The target is an anti-anti-sigma factor from Geodermatophilus, or possibly one domain of that protein.

Target sequence: MTAHPEDVRPLPGSMTVRDEGDGPVLCLRGEVDTEVATRFKQRQGRTPLLVDAIDAAGVSFLSSTALSILARCVEAAFAVGRRPVLRASSPIVERMLQLSGLQDDFDRPPGTSGRSEPPN

The binder is a nanobody, numbered here sequentially along its chain.

Starting binder sequence: QVQLQESGGGLVQPGGSLRLSCAASGTISNLKTAGWYRQAPGKERELVASIVGIDIINYAESVEGRFTISRDNVKNTLYLQMNSLKPEDTAMYYCRDLRRNSWGQGTQVTVSS

Here is the predicted structure of the unmutated complex.
């Protein structure tokens, strides 16, 4: 019994919270489709999504479900008198934020993006 | 700054409905990111429903399917339609402009048990 090459599934995108010592960072990579975002919501539960930063430099697709999770980050930060930090981004993420009216609700530190996306 | 005035609370039997309103005045904003919170006696204030940005809506799990949040940008008013009310929905309900961190005074909702 041999495995066929067509049995290899492409890896999905990812959406995870990583502890970077300074606090939690929401990391998005690749095609963050509805299934990826829904699985993240199920793992996160009802806990407010208060993160120190969001890293979305590697995102090539952002579902509306994933966008709603970013909106929850805005809501959670605003609830404690802070603004969410979009540490790194990509063109598709910026367009989706613009279309949803959220682009001005994130702080974007200058000169900290590395090679992921140029700052505006 | 924005000033927020809630209305529409009251006493209702289980299974009943209420519609809460939150009128914003003195405003330089349009309630772009705003929501309803509630606080029952002895409990922490909790989010019930929010509109974030243009149309991203979130509900607490306990109210999803029963409550509907909406916003009238012409009247600068936020609404909460509450259907199928249960005794556990009894609380003081607060409107909040999240971008300005402004709260209304609250309106009491009491569902008799």
């Amino acid at each position: 019994m041999t495995a066929h090459p067509e049995d290899v599934r492409p890896l999905p995108g990812s959406m995870t919270v990583r502890d970077e010592g300074d606090g939690p960072v929401l990391c998005l990579r690749g095609e963050v489709d509805t299934e990826v975002a829904t699985r993240f919501k199920q793992r996160q539960g009802r806990t407010p999504l208060l993160v120190d930063a969001i890293d979305a430099a590697g995102v090539s697709f952002l579902s509306s479900t994933a966008l709603s999770i970013l909106a929850r980050c805005v809501e959670a930060a605003f609830a404690v008198g802070r603004r969410p930090v979009l540490r790194a981004s990509s063109p598709i993420v910026e367009r989706m934020l613009q279309l949803s009216g959220l682009q001005d609700d994130f702080d974007r530190p200058p000169g900290t993006s590395g090679r992921s996306e140029p700052p505006n | 700054q924005v000033q927020l005035q809630e209305s529409g609370g009251g006493l209702v039997q289980p299974g009943g409905s209420l519609r809460l309103s939150c009128a914003a005045s003195g405003t330089i904003s349009n309630l772009k990111t705003a929501g309803w919170y509630r606080q029952a006696p002895g409990k922490e204030r909790e989010l019930v429903a929010s509109i974030v940005g243009i149309d991203i809506i979130n509900y607490a799990e306990s109210v999803e399917g029963r409550f509907t949040i909406s916003r009238d940008n012409v009247k600068n008013t936020l609404y909460l339609q509450m259907n199928s009310l249960k005794p556990e929905d009894t609380a003081m309900y607060y409107c909040r402009d999240l971008r300005r961190n402004s709260w209304g005074q609250g309106t009491q909702v009491t569902v008799s048990s």

The site is largely helical. One stretch of the target presents L67, S68, A71, R72, V74, E75, F78 and A79, and a neighbouring patch adds S100, G101, L102 and D105. The nanobody meets this surface mainly with CDR2 and CDR3. All structures and binding outcomes here are computed, and none comes from an experiment.

Each trial is compared with the reference, the best design so far, which at first is the starting nanobody.

## Trial 1: S50G

Taken alone, the S50G variant is predicted to bind the target less tightly than the reference. In the reference, S50 of CDR2 forms a hydrogen bond with the target's E75. The variant yields no reliable model of the complex, so its contacts cannot be read. Glycine removes the hydroxyl and also loosens the backbone, and either could contribute. S50 stays.

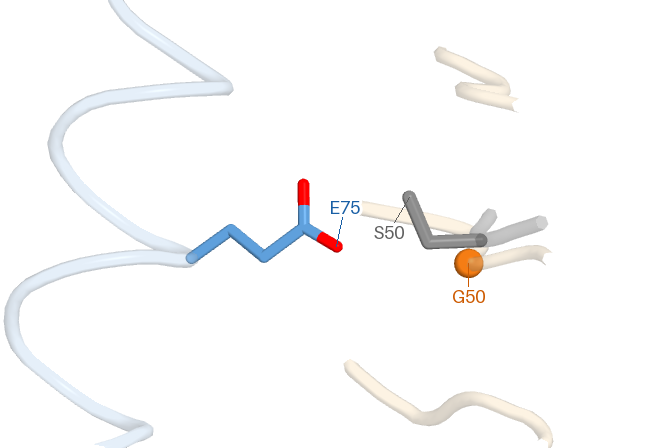
S50G beside target E75, with the old side chain in gray, the new one in orange and the target's residues in blue. The close-ups each come from a single predicted structure, whose polar contacts are dashed; the text counts only contacts that most of the models share.

## Trial 2: V52K

If V52K were made, predicted binding would be severely compromised. V52 of CDR2 rests against the target's A71 and V74, both small and nonpolar. With lysine, the nanobody cannot be placed with confidence. A likely reason is that a long, charged side chain is costly to bury against such a patch. The replacement is dropped.

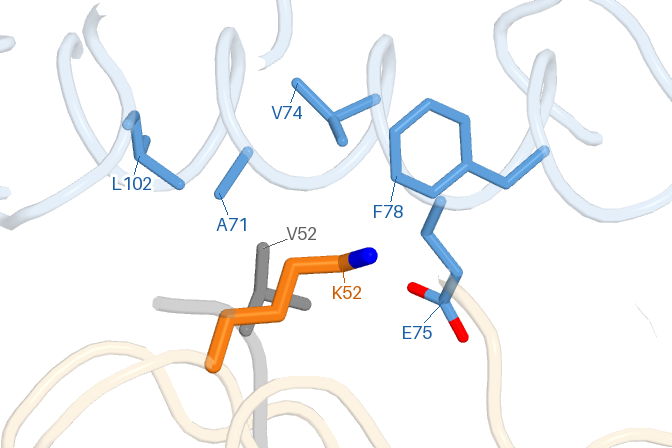
V52K laid onto the earlier design's pose, with target A71, V74, E75, F78 and L102.

## Trial 3: R96Q/R99N

Should R96Q/R99N be made, recognition of the target is expected to deteriorate. Both arginines belong to CDR3. R96 lies against the target's A79 and hydrogen-bonds to its backbone, while R99 leans on F78 and forms a salt bridge with D105. The shorter, neutral amides cannot form a salt bridge, and no dependable pose emerges. Because they change together, neither position can be singled out. Both arginines stay.

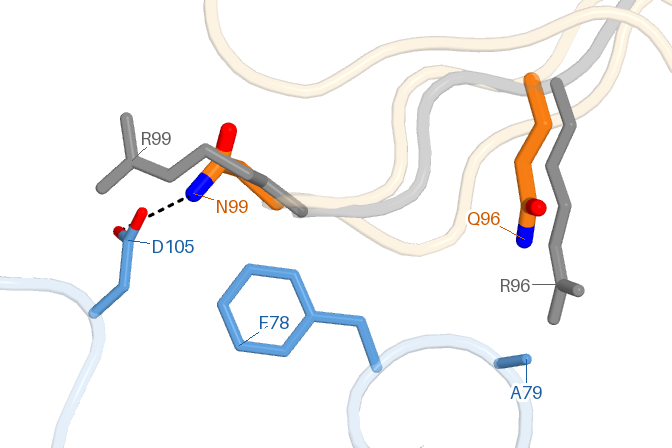
R96Q/R99N with target F78, A79 and D105.

## Trial 4: I56V

For the I56V variant, the computed verdict is an impaired binder. I56 of CDR2 touches the target's L67, S68, A71 and L102. Valine, one carbon smaller, keeps L67, S68 and A71 but no longer reaches L102. The decline may reflect less complete filling of this mostly nonpolar surface. I56 is retained.

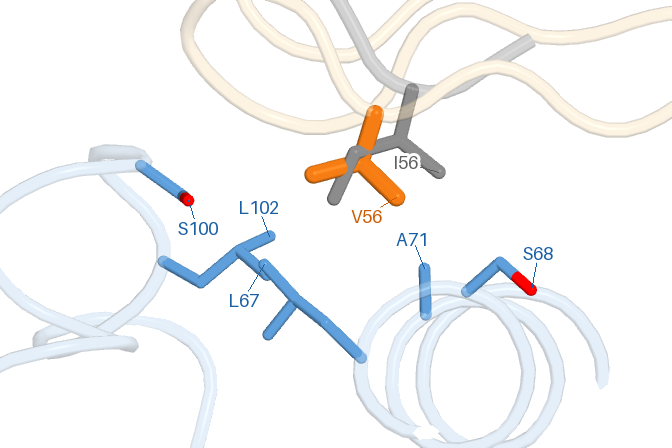
I56V with target L67, S68, A71, S100 and L102.

## Trial 5: I56L/L98Y

The I56L/L98Y variant is predicted to bind far less tightly than the reference. Leucine moves the branch point of the side chain that covers the target's L67, S68, A71 and L102. In CDR3, tyrosine puts a large ring where L98 fits against the target's F78 and A79. No trustworthy pose results. Either change of shape could spoil the fit, and the pair is discarded.

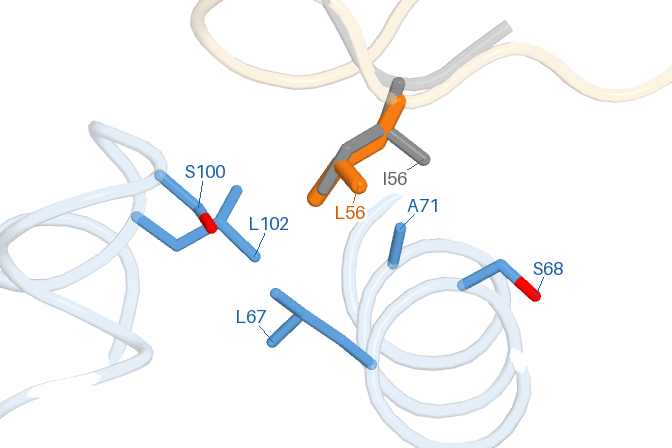
The I56L replacement with target L67, S68, A71, S100 and L102.

## Trial 6: V52A

If V52A were made, modelled binding would be more or less untouched. Where valine sits firmly on the target's A71 and V74, alanine only grazes A71 and L102. Elsewhere, the binder's L98 gains contact with the target's E75, and S50 loses its hydrogen bond to that residue.

The gain may offset the losses. It also appears that the S50 hydrogen bond is dispensable here, so its loss may not fully explain the S50G result. The reference is unchanged.

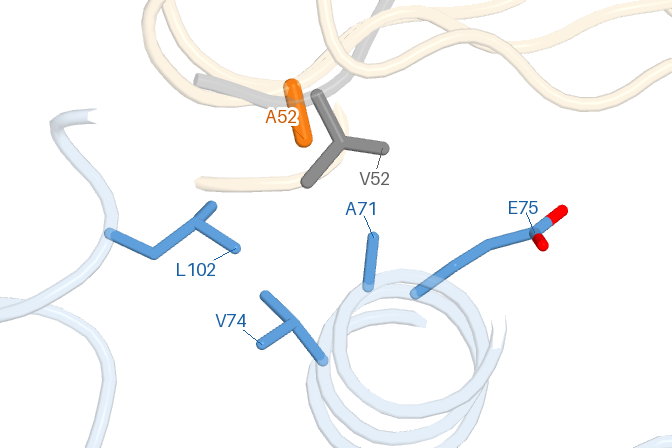
V52A with target A71, V74, E75 and L102.

## Trial 7: N58Y

Should N58Y be made, recognition of the target is expected to improve. Position 58 of CDR2 lies against the target's R72 both before and after the replacement. An aromatic ring offers arginine a broader face than asparagine does and can attract its positive charge, which plausibly accounts for the gain.

Meanwhile, the binder's I56 loses touch with the target's L102, so that contact is evidently not essential. The N58Y variant becomes the reference.

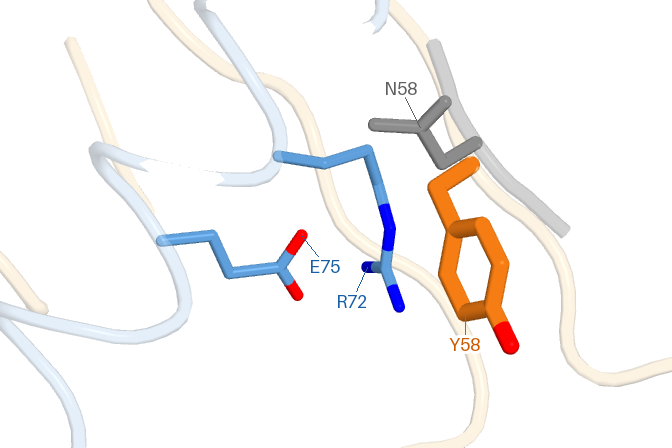
N58Y with target R72 and E75.

## Trial 8: G53Y

The prediction for the G53Y variant is a severely impaired binder. G53 of CDR2 just brushes the target's S100, G101 and L102, and with tyrosine there is no reliable model of the complex. A light contact need not mean spare room. Glycine may allow the loop to approach closely, or to adopt a backbone shape that other residues resist. G53 stays.

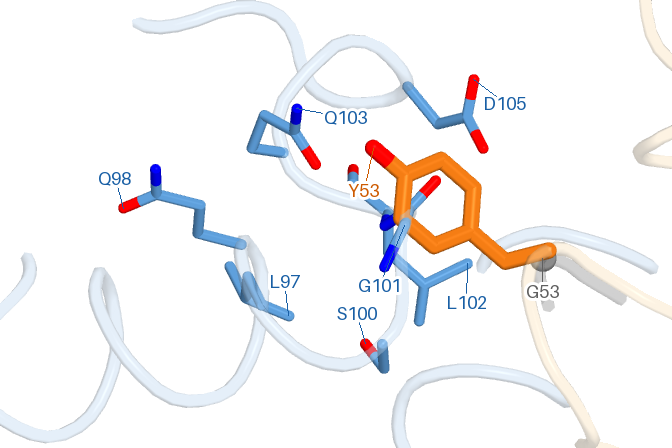
G53Y laid onto the earlier design's pose, with target L97, Q98, S100, G101, L102, Q103 and D105.

## Trial 9: R96W

Taken alone, the R96W variant is expected to bind much less tightly than the reference. The binder's R96 reaches the target's A79 and donates a hydrogen bond to its backbone. Tryptophan is bulky and rigid, and its pose is too uncertain to interpret. It probably cannot reproduce the reach and polar tip of arginine. Unlike trial 3, this isolates position 96, and R96 is kept.

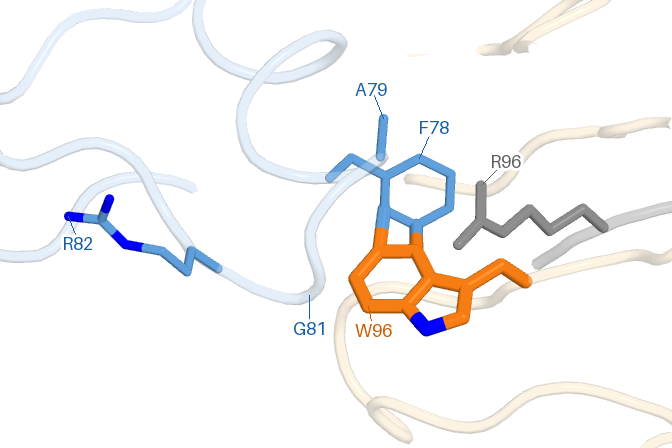
R96W with target F78, A79, G81 and R82.

## Trial 10: T33V/V52I

If T33V/V52I were made, predicted binding would be improved. In CDR1, valine keeps threonine's contact with the target's F78 while exchanging a hydroxyl for a methyl group, a natural match for a phenyl ring. At binder position 52, isoleucine keeps the target's A71, gives up V74 and picks up E75 and L102.

Both replacements add nonpolar surface to the interface, but their contributions cannot be separated. They join N58Y in the new reference.

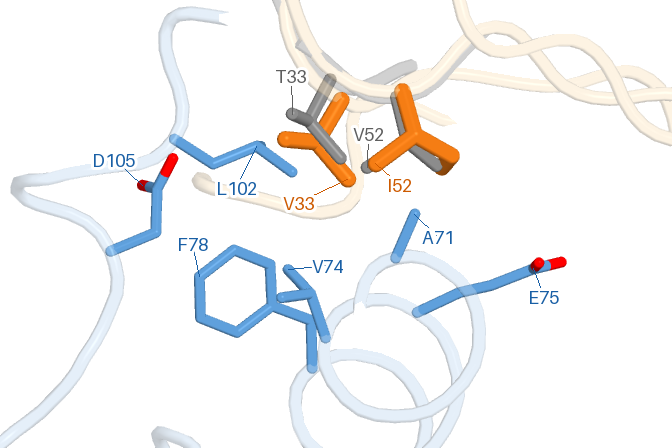
T33V/V52I with target A71, V74, E75, F78, L102 and D105.

## Trial 11: I54V

Should I54V be made, recognition of the target is expected to continue essentially unaltered. I54 of CDR2 forms a backbone-to-backbone hydrogen bond with the target's S100 and rests on S100 and G101. Valine loses G101 but preserves the rest. A main-chain bond does not directly involve the side chain, which may explain the tolerance. With nothing gained, I54 remains.

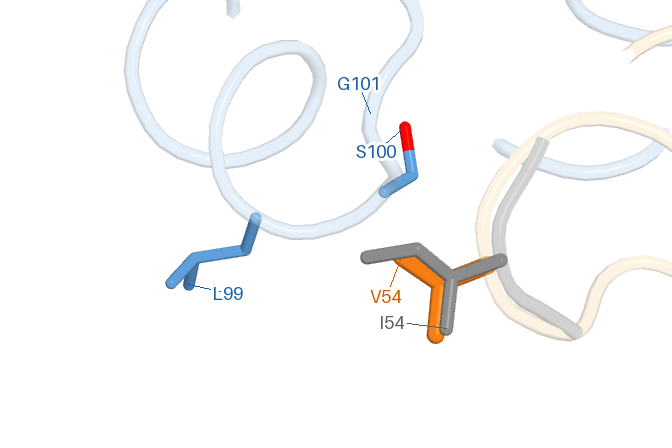
I54V with target L99, S100 and G101.

## Trial 12: G53L

For the G53L variant, the computed verdict is a greatly impaired binder. In the current reference, G53 skims the target's S100 and L102. Leucine might seem a good partner for L102, yet no credible pose is found. Since an aliphatic side chain fares as poorly as an aromatic one, space or backbone geometry is the likelier constraint. Glycine is retained.

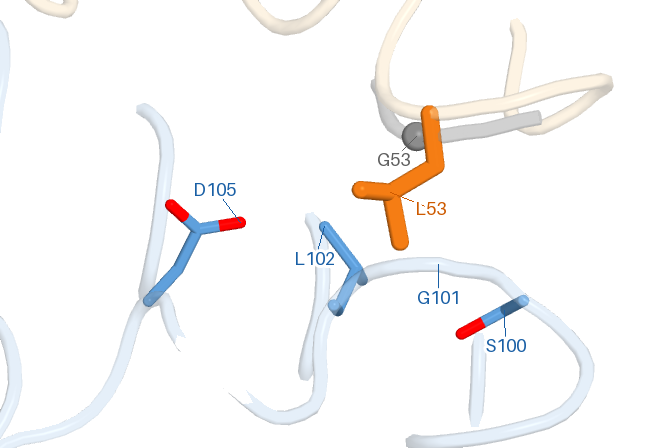
G53L laid onto the earlier design's pose, with target S100, G101, L102 and D105.

## Trial 13: I57K

Taken alone, the I57K variant is predicted to bind about as tightly as the reference. Although position 57 is in CDR2, neither isoleucine nor lysine makes lasting contact with the target, which probably explains why a charge is tolerated. Nearby, the binder's V33 gains contact with the target's V74, and I54 loses contact with G101. The replacement is not carried forward.

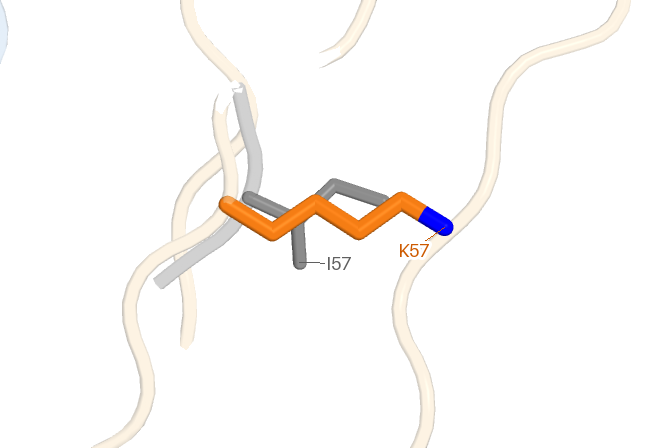
I57K, with no target residue close enough to be drawn.

## Trial 14: G53T/L98I

If G53T/L98I were made, modelled binding would be badly compromised. Threonine adds a branched side chain where the binder's G53 passes the target's S100 and L102. Isoleucine reshapes position 98, whose leucine now lies against the target's E75, F78 and A79. The complex cannot be modelled reliably. Earlier results at position 53 make G53T a suspect, but the effect of L98I alone is unknown. Neither is kept.

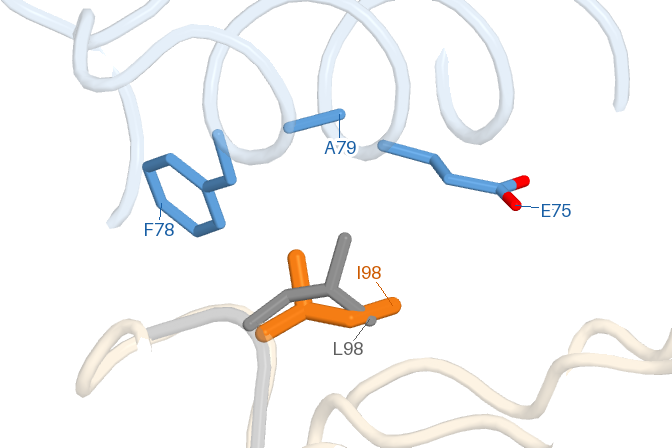
The L98I replacement laid onto the earlier design's pose, with target E75, F78 and A79.

## Trial 15: I52L

Should I52L be made, recognition of the target is expected to improve. Leucine at this CDR2 position keeps the target's A71 and E75 and trades L102 for R72, the residue that the binder's Y58 also touches. Leucine and isoleucine are the same size, so the gain probably comes from shape: branching farther from the backbone may fit better along the helix. This variant becomes the reference.

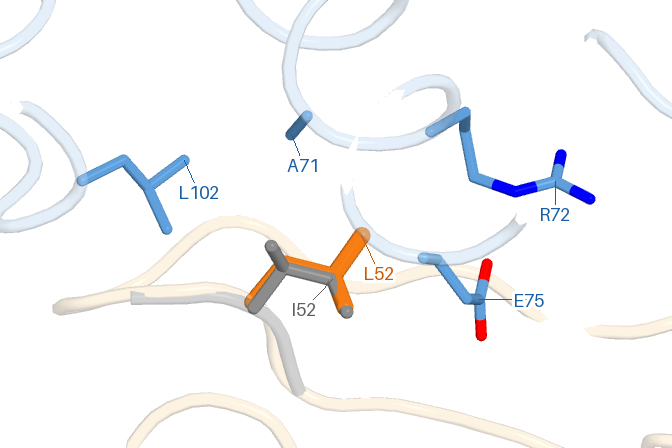
I52L with target A71, R72, E75 and L102.

## Trial 16: R99F

The prediction for the R99F variant is a severely impaired binder. In the reference, R99 of CDR3 rests on the target's F78, hydrogen-bonds to the backbone of G101 and forms a salt bridge with D105. Phenylalanine could in principle stack with F78, but it can supply neither polar interaction, and no convincing pose is obtained. Together with trial 3, this suggests that the charged tip matters. R99 stays.

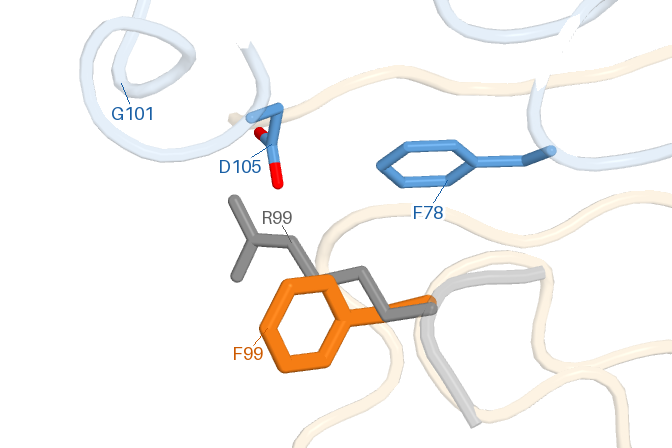
R99F laid onto the earlier design's pose, with target F78, G101 and D105.

## Trial 17: I56D

Taken alone, the I56D variant is expected to bind far less tightly than the reference. The binder's I56 covers the target's L67, S68 and A71, and with aspartate the pose becomes unreliable. The likely cost is lost nonpolar packing, plus a carboxylate pressed against an uncharged patch. I56 is retained.

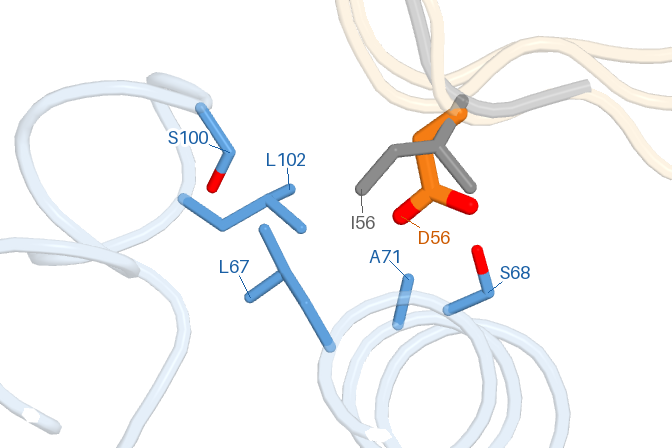
I56D laid onto the earlier design's pose, with target L67, S68, A71, S100 and L102.

## What the target wants

The best design is the reference from trial 15, which carries T33V/V52L/N58Y relative to the start. It is predicted to bind far better than the starting nanobody, and its interface is modelled with confidence.

Final binder sequence: QVQLQESGGGLVQPGGSLRLSCAASGTISNLKVAGWYRQAPGKERELVASILGIDIIYYAESVEGRFTISRDNVKNTLYLQMNSLKPEDTAMYYCRDLRRNSWGQGTQVTVSS

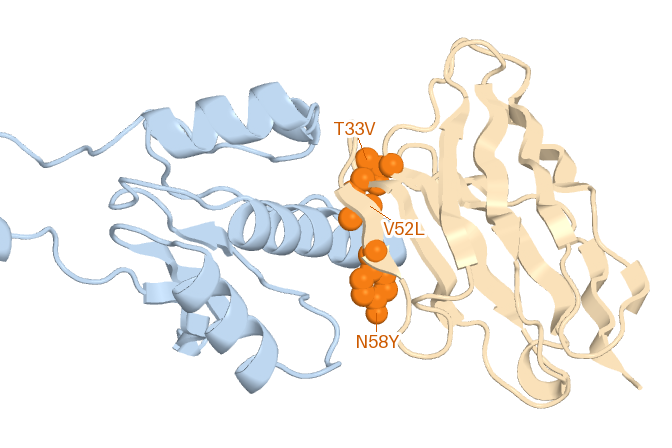
The final complex, with the target in pale blue, the binder in pale orange and the side chains that differ from the start as orange spheres.

The predictions favor well-fitted nonpolar and aromatic side chains along the target's helical face. Leucine is preferred at binder position 52, against A71, R72 and E75, although alanine is tolerated in place of valine. Isoleucine suits position 56, over L67, S68 and A71, and tyrosine suits position 58, against R72. The binder's V33 and L98 cover the target's F78, though neither is tested on its own.

They also favor keeping the polar anchors: binder R96 to the backbone of target A79, and binder R99 to target G101 and D105. Serine is preferred over glycine at position 50, facing the target's E75. Position 54 bonds to the target's S100 through its backbone and accepts isoleucine or valine, while position 57, which makes no lasting contact, accepts lysine.

The changes to avoid, by these predictions, are lysine at 52, a smaller or acidic residue at 56, an aromatic ring in place of either R96 or R99, and added bulk at position 53, where glycine is favored over everything tried.